Side-chain replacements in an antibody against a Pandoraea MmcQ/YjbR protein

The target is an MmcQ/YjbR family DNA-binding protein from Pandoraea: MPSTISNSLLWIFEPLENDETFIPRKMFGADVAYVHGEQCLAVIDRDAPWDGLLVCTSREHHASLMGEMPVLRPHPVLGKWLYLPQSEAEFESVARHLTARVLAGDPRIGVEPKPRKPRKPRQPGK

The starting antibody Fv, numbered sequentially along each chain (H: for heavy, L: for light, no prefix for the target): VH: QVQLQESGPGLVKPSETLSLTCTVSGGSDDLVAWSWVRQPPGKGLEWIGYIYEDGRARYNPSLKSRLTISVDMSKSQFSLTLSSATAADTAVYYCARIDQRGRARGIDYWGQGTLVTVSS VL: DIVMTQSPLSLPVTPGEPASISCRSSQSLLLGNGYNYLAWYLQKPGQSPQLLIYLASNRASGVPDRFSGSGSGTDFTLKISRVEAEDVGVYYCMQSLRSPFTFGQGTRLEIK

Predicted structure:
């Protein structure tokens, strides 16, 4: 296998790359965007329902976000988050709108990062 | 508890390169940046720059043309080089950690600092 | 660059009395998420700086209750309700909204 696996949806993160707080991470086959210290978006290029953009949020914000972007729906497995399937006709335009909201610091988008794992001891001298 | 320790020469001749290493111990977090800050004797603090573990760096524009920050993940170290040193670069140099978790964004750990004197 | 301006630069205080330090930024430090990216540090004599307050008003772990931070946008204040001898040192505000991160000039707190 190659040393990296390409995600065809990483273009969604390109507007975020100019924000100096942006930290991209790979997590369980997804690419995740941290912005302003919070986990904001995830992109996954697999089979449904893991094919598109996840909006990291909480249930209290669902009505507001879905009212603004009606194509969003709760993710069928990660129900606290909203899901934009790649198959949606409006996928690209809604994805760009979501990245703009993240850059603006929209309080409806972003969750506390998961707990840290301890760093392994220093690798043996080679 | 994170610990940061600066190392490197304490005396640098004018026009030569100032070079420092910071060794990190006591645990880590991948949502941090590693930073350098300096303080001329008797004066205030000046931020130098930071680097993420993936190699992305941001530099203070006042120093950018002479400045390189790098990271070596295998040794838990990050470094600073500042070329063409002048007397104005005489300062205590601190390595530091910038915490990005929980919407906080600030320096949460500082090294002890090391004085670097630029003198002929 | 965002310029940070502290006042006063020198602050002699009688032990047990309150102290107040002002920090003003040349640009708003308030982001759309509702947070102000302003921190306060204390550098005690002969020591490295240590974090006191982050996000304008949150005390860092282990910082006594007598320290409090307030303010929003461009105007921020650090207060010490009852100054103790161990509080002697130089206080710095710092903005971390955008690089280059910038510090105020420092406020030297001394006992009268």
């Amino acid at each position: 296998m190659p040393s990296t696996i390409s995600n065809s949806l990483l273009w969604i993160f390109e507007p975020l790359e100019n924000d100096e707080t942006f930290i991209p991470r790979k997590m369980f086959g997804a690419d995740v965007a941290y912005v302003h210290g919070e986990q904001c978006l995830a992109v996954i290029d697999r089979d449904a329902p893991w094919d598109g953009l996840l909006v990291c949020t909480s249930r209290e914000h669902h009505a507001s976000l879905m009212g603004e972007m009606p194509v969003l729906r709760p993710h069928p497995v990660l129900g606290k988050w909203l899901y934009l399937p790649q198959s949606e006709a409006e996928f690209e335009s809604v994805a760009r709108h979501l990245t703009a909201r993240v850059l603006a610091g929209d309080p409806r988008i972003g969750v506390e990062p998961k707990p840290r794992k301890p760093r392994k001891p220093r690798q043996p001298g080679k | 508890q994170v610990q940061l320790q600066e190392s490197g020469p304490g005396l640098v001749k004018p026009s030569e390169t100032l070079s420092l290493t910071c060794t990190v111990s006591g645990g880590s977090d991948d949502l941090v940046a590693w930073s350098w800050v300096r303080q001329p004797p008797g004066k205030g603090l000046e931020w130098i720059g930071y680097i993420y573990e993936d190699g992305r760096a941001r530099y203070n524009p006042s120093l950018k043309s002479r400045l390189t920050i790098s990271v070596d993940m295998s040794k838990s170290q990050f470094s600073l080089t500042l070329s063409s040193a002048t007397a104005a670069d005489t300062a205590v140099y601190y390595c530091a950690r910038i915490d990005q978790r929980g919407r906080a964004r600030g320096i949460d750990y500082w090294g002890q600092g090391t004085l670097v004197t630029v003198s002929s | 660059d965002i310029v940070m301006t502290q006042s006063p630069l020198s602050l002699p205080v009688t032990p047990g009395e309150p102290a107040s330090i002002s920090c003003r930024s040349s640009q708003s430090l308030l982001l759309g998420n509702g947070y102000n990216y302003l921190a306060w540090y204390l550098q005690k004599p002969g020591q490295s700086p240590q974090l006191l307050i982050y996000l304008a008003s949150n005390r860092a772990s282990g910082v006594p209750d007598r320290f409090s931070g307030s303010g929003s946008g461009t105007d921020f204040t650090l207060k010490i309700s009852r100054v103790e001898a161990e509080d002697v040192g130089v206080y710095y505000c710092m903005q971390s909204l955008r690089s280059p991160f910038t510090f105020g000039q420092g406020t030297r707190l001394e006992i009268k």

Nothing here was measured in an assay; all structures and effects on binding are a model's predictions.

1. Is H:Tyr50→Asn, in CDR-H2, predicted to strengthen or weaken binding? Neither; predicted binding stays about the same. The tyrosine hydrogen-bonds to both the backbone and the side chain of the target's Glu20, and asparagine keeps only the side-chain bond. L:Ser99 loses its backbone bond to Glu20, but H:Arg58 gains a salt bridge there and L:Phe101 gains packing, which may compensate. The starting design remains the parent, the best so far.

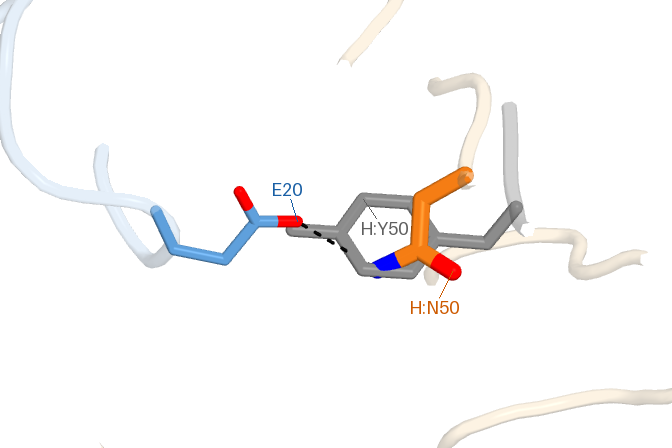
H:Tyr50→Asn beside Glu20, with the old side chain gray, the new one orange and the target blue. Each close-up shows one of several predicted models, with close polar atoms joined by dashes; the text goes by what most predictions agree on, which may be fewer bonds.

2. Which direction does the predicted affinity move with H:Arg56→Tyr, also in CDR-H2? Sharply downward. The arginine hydrogen-bonds to the backbone of Phe22, a reach that a rigid ring may be unable to copy. The candidate cannot be placed reliably on the target, so this is only an inference. The arginine stays.

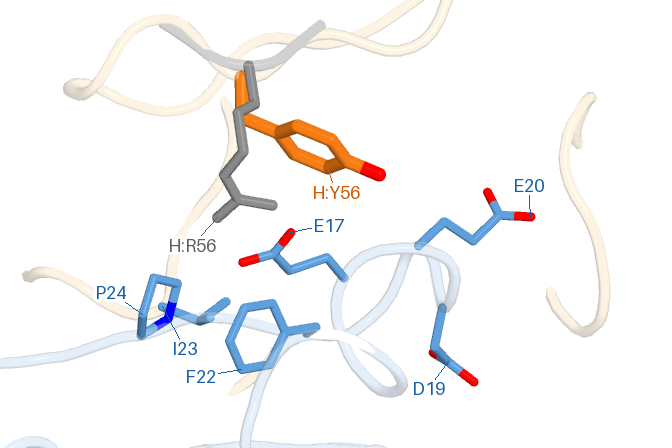
H:Arg56→Tyr laid onto the parent's pose, near Glu20, Phe22 and Ile23.

3. Which way does modelled binding move with H:Glu53→Asp in CDR-H2 and H:Arg103→His in CDR-H3? Upward. The shorter acid changes its salt-bridge partner from Arg119 to Arg25. Histidine still rests against Glu38, with a hydrogen bond in place of arginine's salt bridge. Bonds involving backbone atoms also appear between H:Asp30 and Arg116 and between H:Arg101 and Pro113. Shorter side chains may let the loops settle better, though neither replacement can be credited alone. Both enter the new parent.

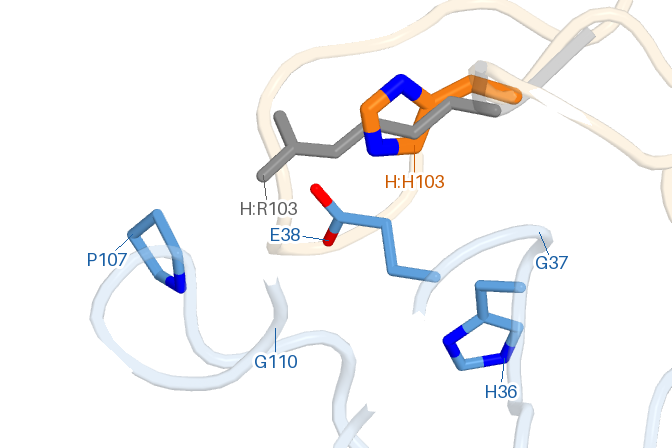
H:Arg103→His among target residues including His36, Gly37 and Glu38.

4. With H:Ser28→Ala in CDR-H1 and H:Arg105→Leu in CDR-H3, is the candidate expected to hold the target as well as before? No, far less well. In the parent, the serine lies against Arg116, while the arginine forms a salt bridge with Glu20 and touches Thr21. Leucine cannot pair with a charge, which is a plausible cause, but the candidate has no trustworthy structure and the serine may matter too. Both replacements are dropped.

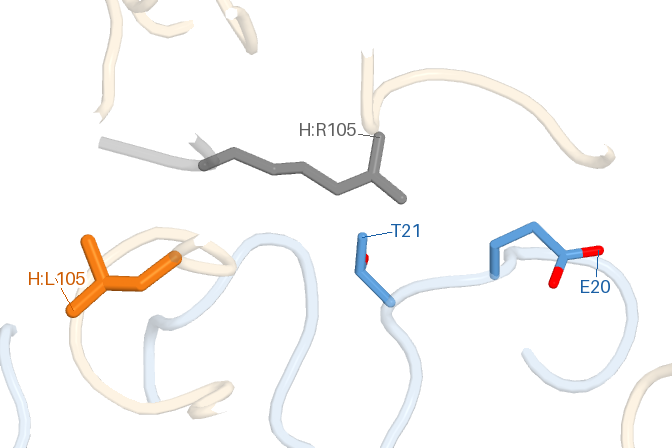
H:Arg105→Leu beside the target's Glu20 and Thr21.

5. Is H:Tyr52→His, in CDR-H2, predicted to strengthen or weaken binding? To weaken it. Either ring packs against Ile23, but only tyrosine hydrogen-bonds to the Glu20 backbone, probably because its hydroxyl reaches farther than histidine can. H:Asp30 also moves its backbone bond from Arg116 to Arg25. The parent keeps tyrosine.

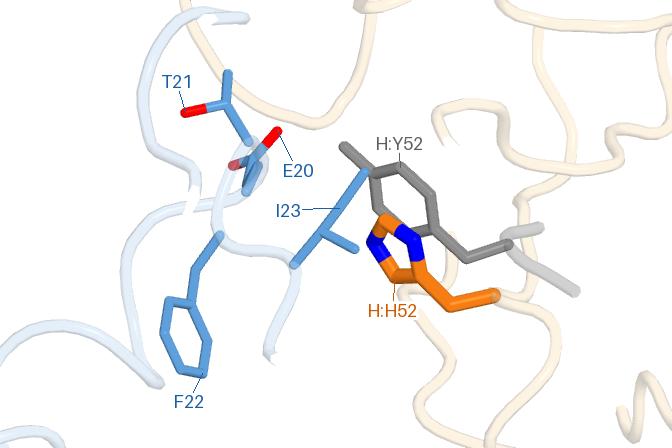
H:Tyr52→His with the target stretch from Glu20 to Ile23.

6. Where does the computed affinity go with H:Gln100→Arg, in CDR-H3? Nowhere much; it stays put. Glutamine only grazes Thr21, Ile23 and Gly37, whereas arginine packs against Thr21 and Ile23 and bonds to the Glu20 backbone. Meanwhile H:Arg105 loses its Glu20 salt bridge and its Thr21 contact. The arginines seem to compete for one patch, so that gain and loss cancel. The parent is unchanged.

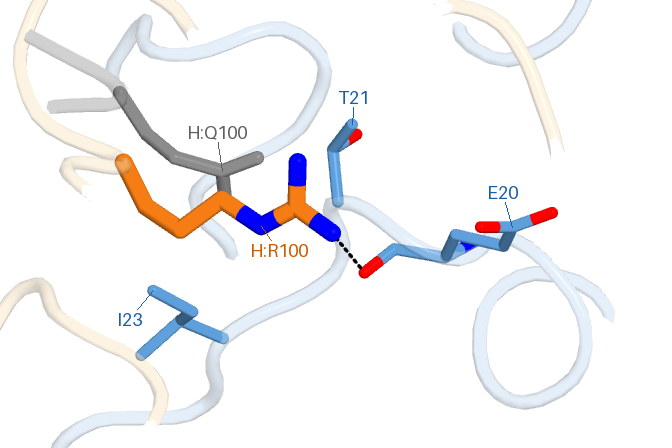
H:Gln100→Arg near Glu20, Thr21 and Ile23.

7. Which direction does predicted binding take with H:Asp29→Asn, in CDR-H1? It stays roughly flat. The aspartate forms a salt bridge with Arg119 in the parent, and the neutral amide finds no lasting partner. That ion pair apparently contributes little, as is common for charges on flexible loops. The replacement is not carried forward.

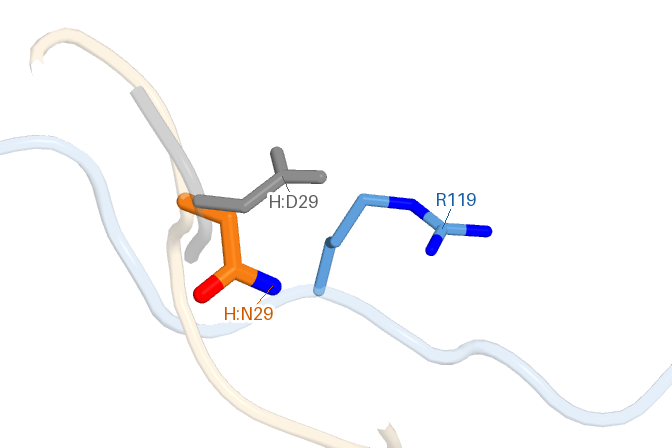
H:Asp29→Asn and the target's Arg119.

8. Does the candidate with L:Phe101→Asn, in CDR-L3, hold on as well as the parent? No, it is predicted to hold less well. Phenylalanine merely brushes Glu20, and asparagine makes no stable contact. Nearby, however, H:Tyr50 loses its hydrogen bond to Glu20 and H:Arg105 its salt bridge. The ring may brace the heavy-chain residues that grip this glutamate, and it is retained.

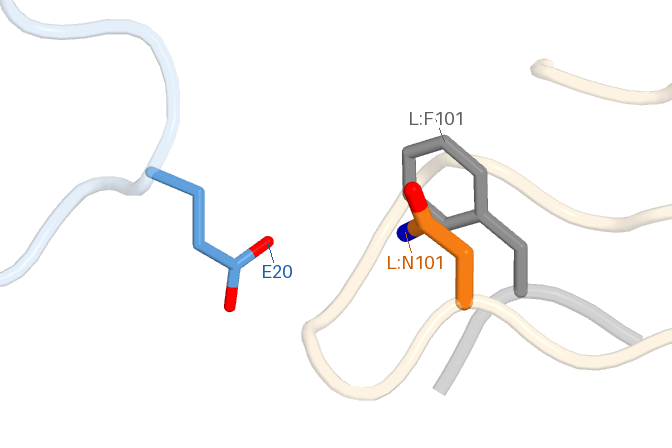
L:Phe101→Asn and the target's Glu20.

9. Are H:Asp29→Ala and H:Gln100→Lys together predicted to strengthen or weaken binding? To weaken it greatly. Alanine removes the charge that pairs with Arg119, and lysine adds one where glutamine skims Thr21, Ile23 and Gly37. Yet asparagine at H:29 and arginine at H:100 make the same charge changes separately without harm. No dependable pose emerges, and the contacts do not explain the drop. The parent stands.

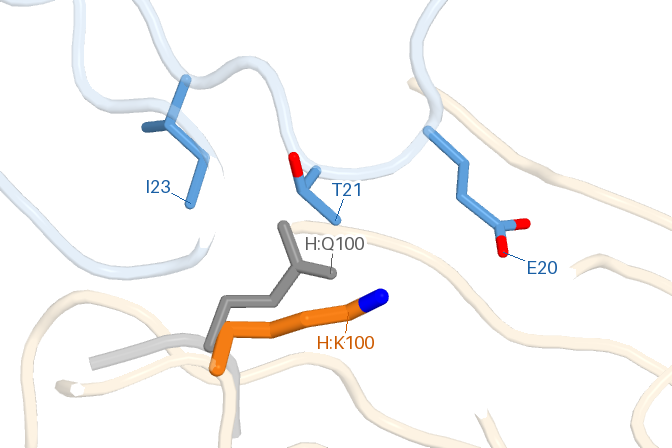
H:Gln100→Lys near Glu20, Thr21 and Ile23.

10. Which direction does the modelled affinity move with H:Arg58→Trp, in CDR-H2? Upward. Arginine bonds to the Asn18 backbone and lies against Glu20. Tryptophan gives up the bond but keeps the packing, and now H:Tyr50 and H:Tyr52 press against Glu20 as well. A glutamate has a nonpolar stem as well as a charged tip, and a snug aromatic wall seems to suit it. This candidate becomes the parent.

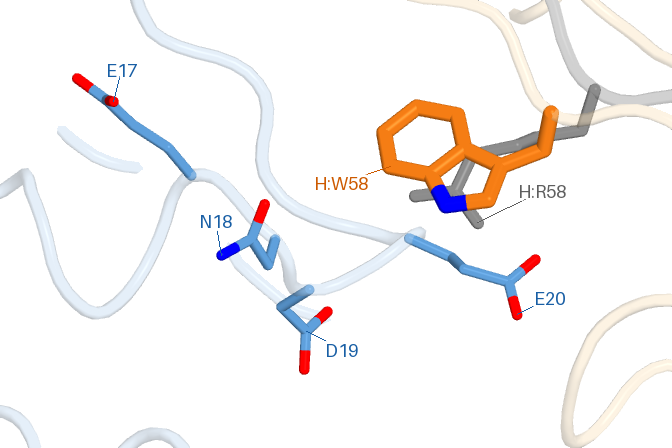
H:Arg58→Trp with the target stretch from Glu17 to Glu20.

11. Which way does computed binding go with H:Leu31→Trp, in CDR-H1? Downward. Leucine nestles against Ile23, Tyr34 and Pro113, and tryptophan loses the proline. The salt bridge from H:Asp53 to Arg25 and the packing of H:Arg56 against Phe22 disappear too, suggesting that the ring is too bulky for this hydrophobic patch and disturbs its neighbours. Leucine stays.

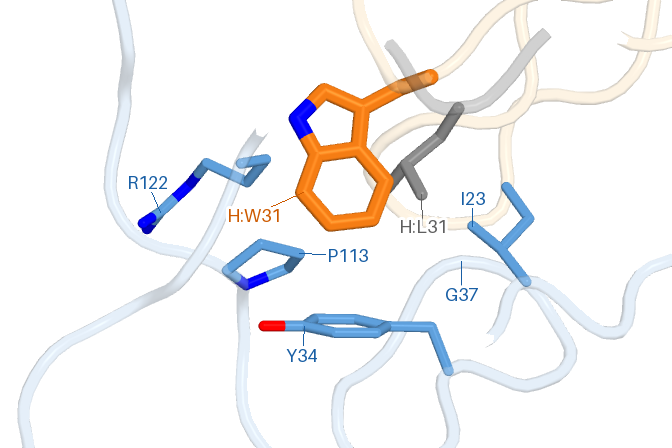
H:Leu31→Trp among target residues including Ile23, Tyr34 and Pro113.

12. With L:Ser99→Thr, in CDR-L3, is the antibody expected to hold on as well as before? Yes, about as well. Both residues hydrogen-bond to Glu20 through backbone and hydroxyl. Threonine, with its extra methyl, also packs there, but H:Tyr50 loses its own packing and shifts its bond to the Glu20 backbone. Despite added bonds from CDR-H3, this looks like a reshuffle, and the parent keeps serine.

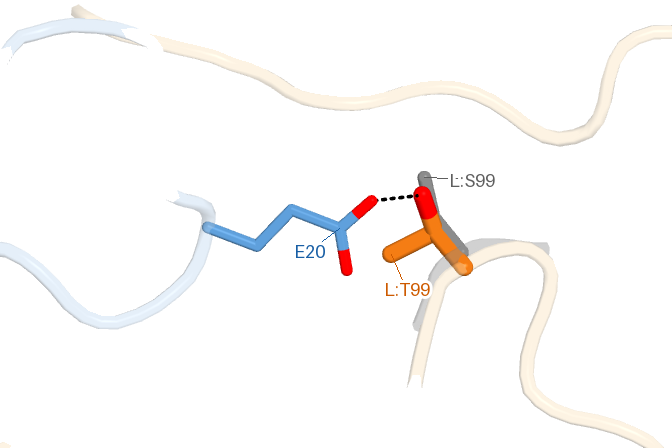
L:Ser99→Thr beside the target's Glu20.

13. Is L:Arg59→Asp, in CDR-L2, predicted to strengthen or weaken binding? Neither; the prediction hardly changes. This position makes no persistent contact with the target as either residue, which probably explains why even a charge reversal is tolerated. The parent stays as it is.

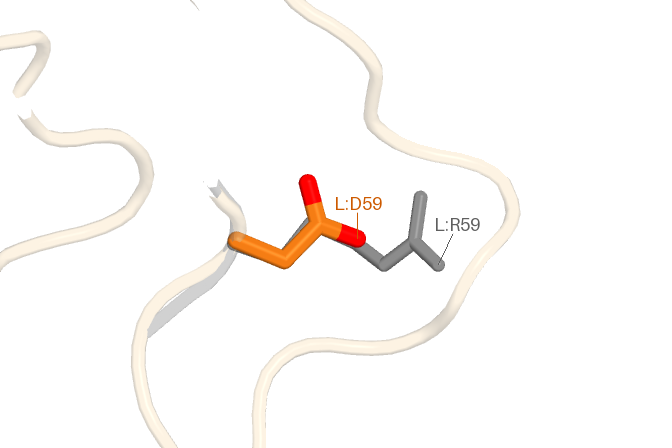
L:Arg59→Asp, with the parent laid onto the candidate's pose and no target residue near enough to draw.

14. Where does the predicted affinity move with H:Asp29→Arg, L:Gly32→Thr and L:Ser99→Asn together? Downward. At H:29, a faint contact with Arg116 vanishes. In CDR-L1, threonine bonds to the backbone of Ala104, which glycine only skirts. Asparagine at L:99 packs against Glu20 and keeps the backbone bond, but loses the one made by the hydroxyl. The antibody shifts on the target, and H:Tyr50 and H:Tyr52 stop packing against Glu20. A looser grip there may be responsible, though no single replacement can be blamed. None is kept.

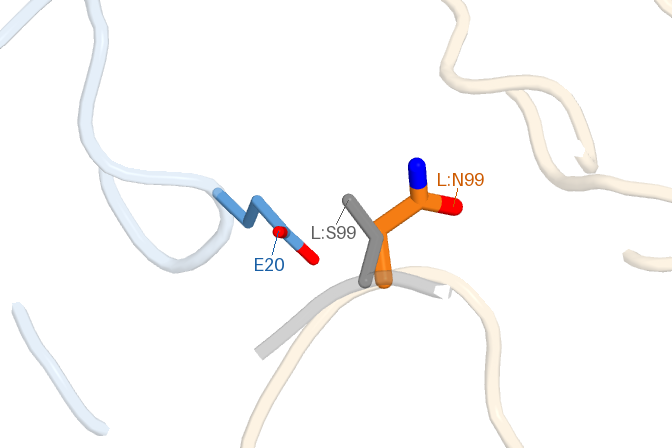
L:Ser99→Asn beside the target's Glu20.

15. Which direction does modelled binding move with L:Leu31→Phe, in CDR-L1? Upward. Leucine packs only against His36, whereas phenylalanine extends across His36, Ala104 and Gly105, and L:Tyr37 now meets His36 too. A flat ring plausibly suits the surface left open by such small residues as alanine and glycine. The replacement joins the parent.

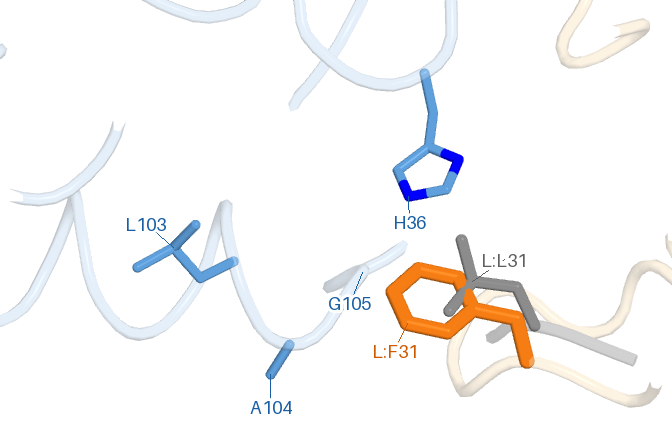
L:Leu31→Phe with His36, Leu103, Ala104 and Gly105.

16. With H:Gly102→Asn, H:Ala104→Lys and H:Gly106→Ala, all in CDR-H3, is the candidate expected to hold on as well as before? Yes, and even better. Glycine at H:102 scarcely reaches Gly37, while asparagine makes a backbone-to-backbone hydrogen bond with it and packs against Glu112. The other two positions have no steady hold on the target before or after, and H:Arg101 loses its bond to the Lys114 backbone. The new contacts may help, as may a loop stiffened by losing glycines, but these effects cannot be separated. All three are kept.

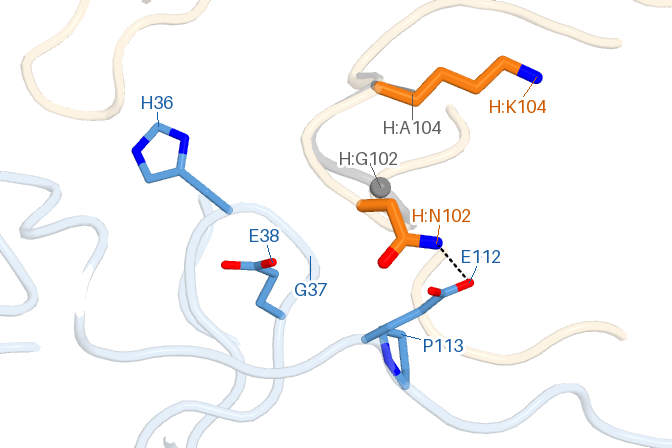
H:Gly102→Asn and H:Ala104→Lys near His36, Gly37, Glu38, Glu112 and Pro113.

The best design overall carries H:Glu53→Asp, H:Arg58→Trp, H:Gly102→Asn, H:Arg103→His, H:Ala104→Lys, H:Gly106→Ala and L:Leu31→Phe. It is predicted to bind far better than the starting antibody, and its interface is modelled with confidence.

Its sequence: VH: QVQLQESGPGLVKPSETLSLTCTVSGGSDDLVAWSWVRQPPGKGLEWIGYIYDDGRAWYNPSLKSRLTISVDMSKSQFSLTLSSATAADTAVYYCARIDQRNHKRAIDYWGQGTLVTVSS VL: DIVMTQSPLSLPVTPGEPASISCRSSQSLLFGNGYNYLAWYLQKPGQSPQLLIYLASNRASGVPDRFSGSGSGTDFTLKISRVEAEDVGVYYCMQSLRSPFTFGQGTRLEIK

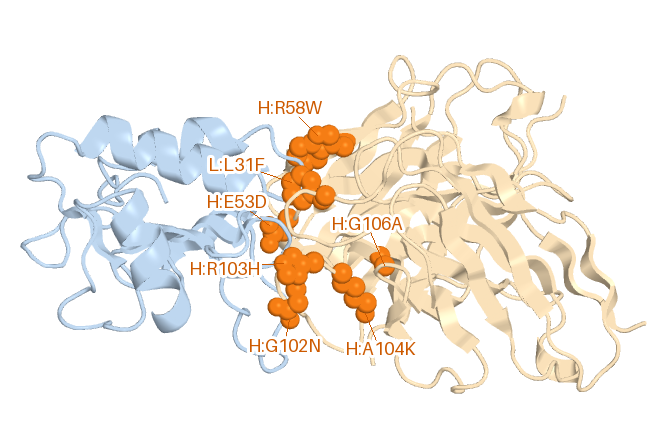
The whole final complex, with the target pale blue, the antibody pale orange and the side chains that differ from the start as orange spheres.

What, then, does this target want from a binder? The predictions favor surrounding Glu20 with both polar partners and rings: hydrogen bonds from H:Tyr50, H:Tyr52 and a serine or threonine at L:99, a salt bridge from H:Arg105, packing from H:Trp58 and, apparently, support from L:Phe101. Next to this they favor arginine at H:56 for the Phe22 backbone, and a medium-sized hydrophobic residue, leucine, at H:31 against Ile23, Tyr34 and Pro113.

Around His36 they favor rings, with L:Phe31 spreading onto Ala104 and Gly105 and L:Tyr37 alongside. The best design also sets H:His103 against His36 and Glu38, H:Asn102 against Gly37 and Glu112, and the short acids H:Asp30 and H:Asp53 against Arg25, with H:Asp30 reaching Arg116 too, although none of these four is tested alone.

The predictions disfavor tryptophan at H:31, histidine at H:52, tyrosine at H:56 and asparagine at L:101, and less certainly the loss of the H:105 charge or the L:99 hydroxyl. They also warn against assuming that positions tolerant one at a time, such as H:29 and H:100, can be changed together, or that a new contact helps when it displaces a neighbour's.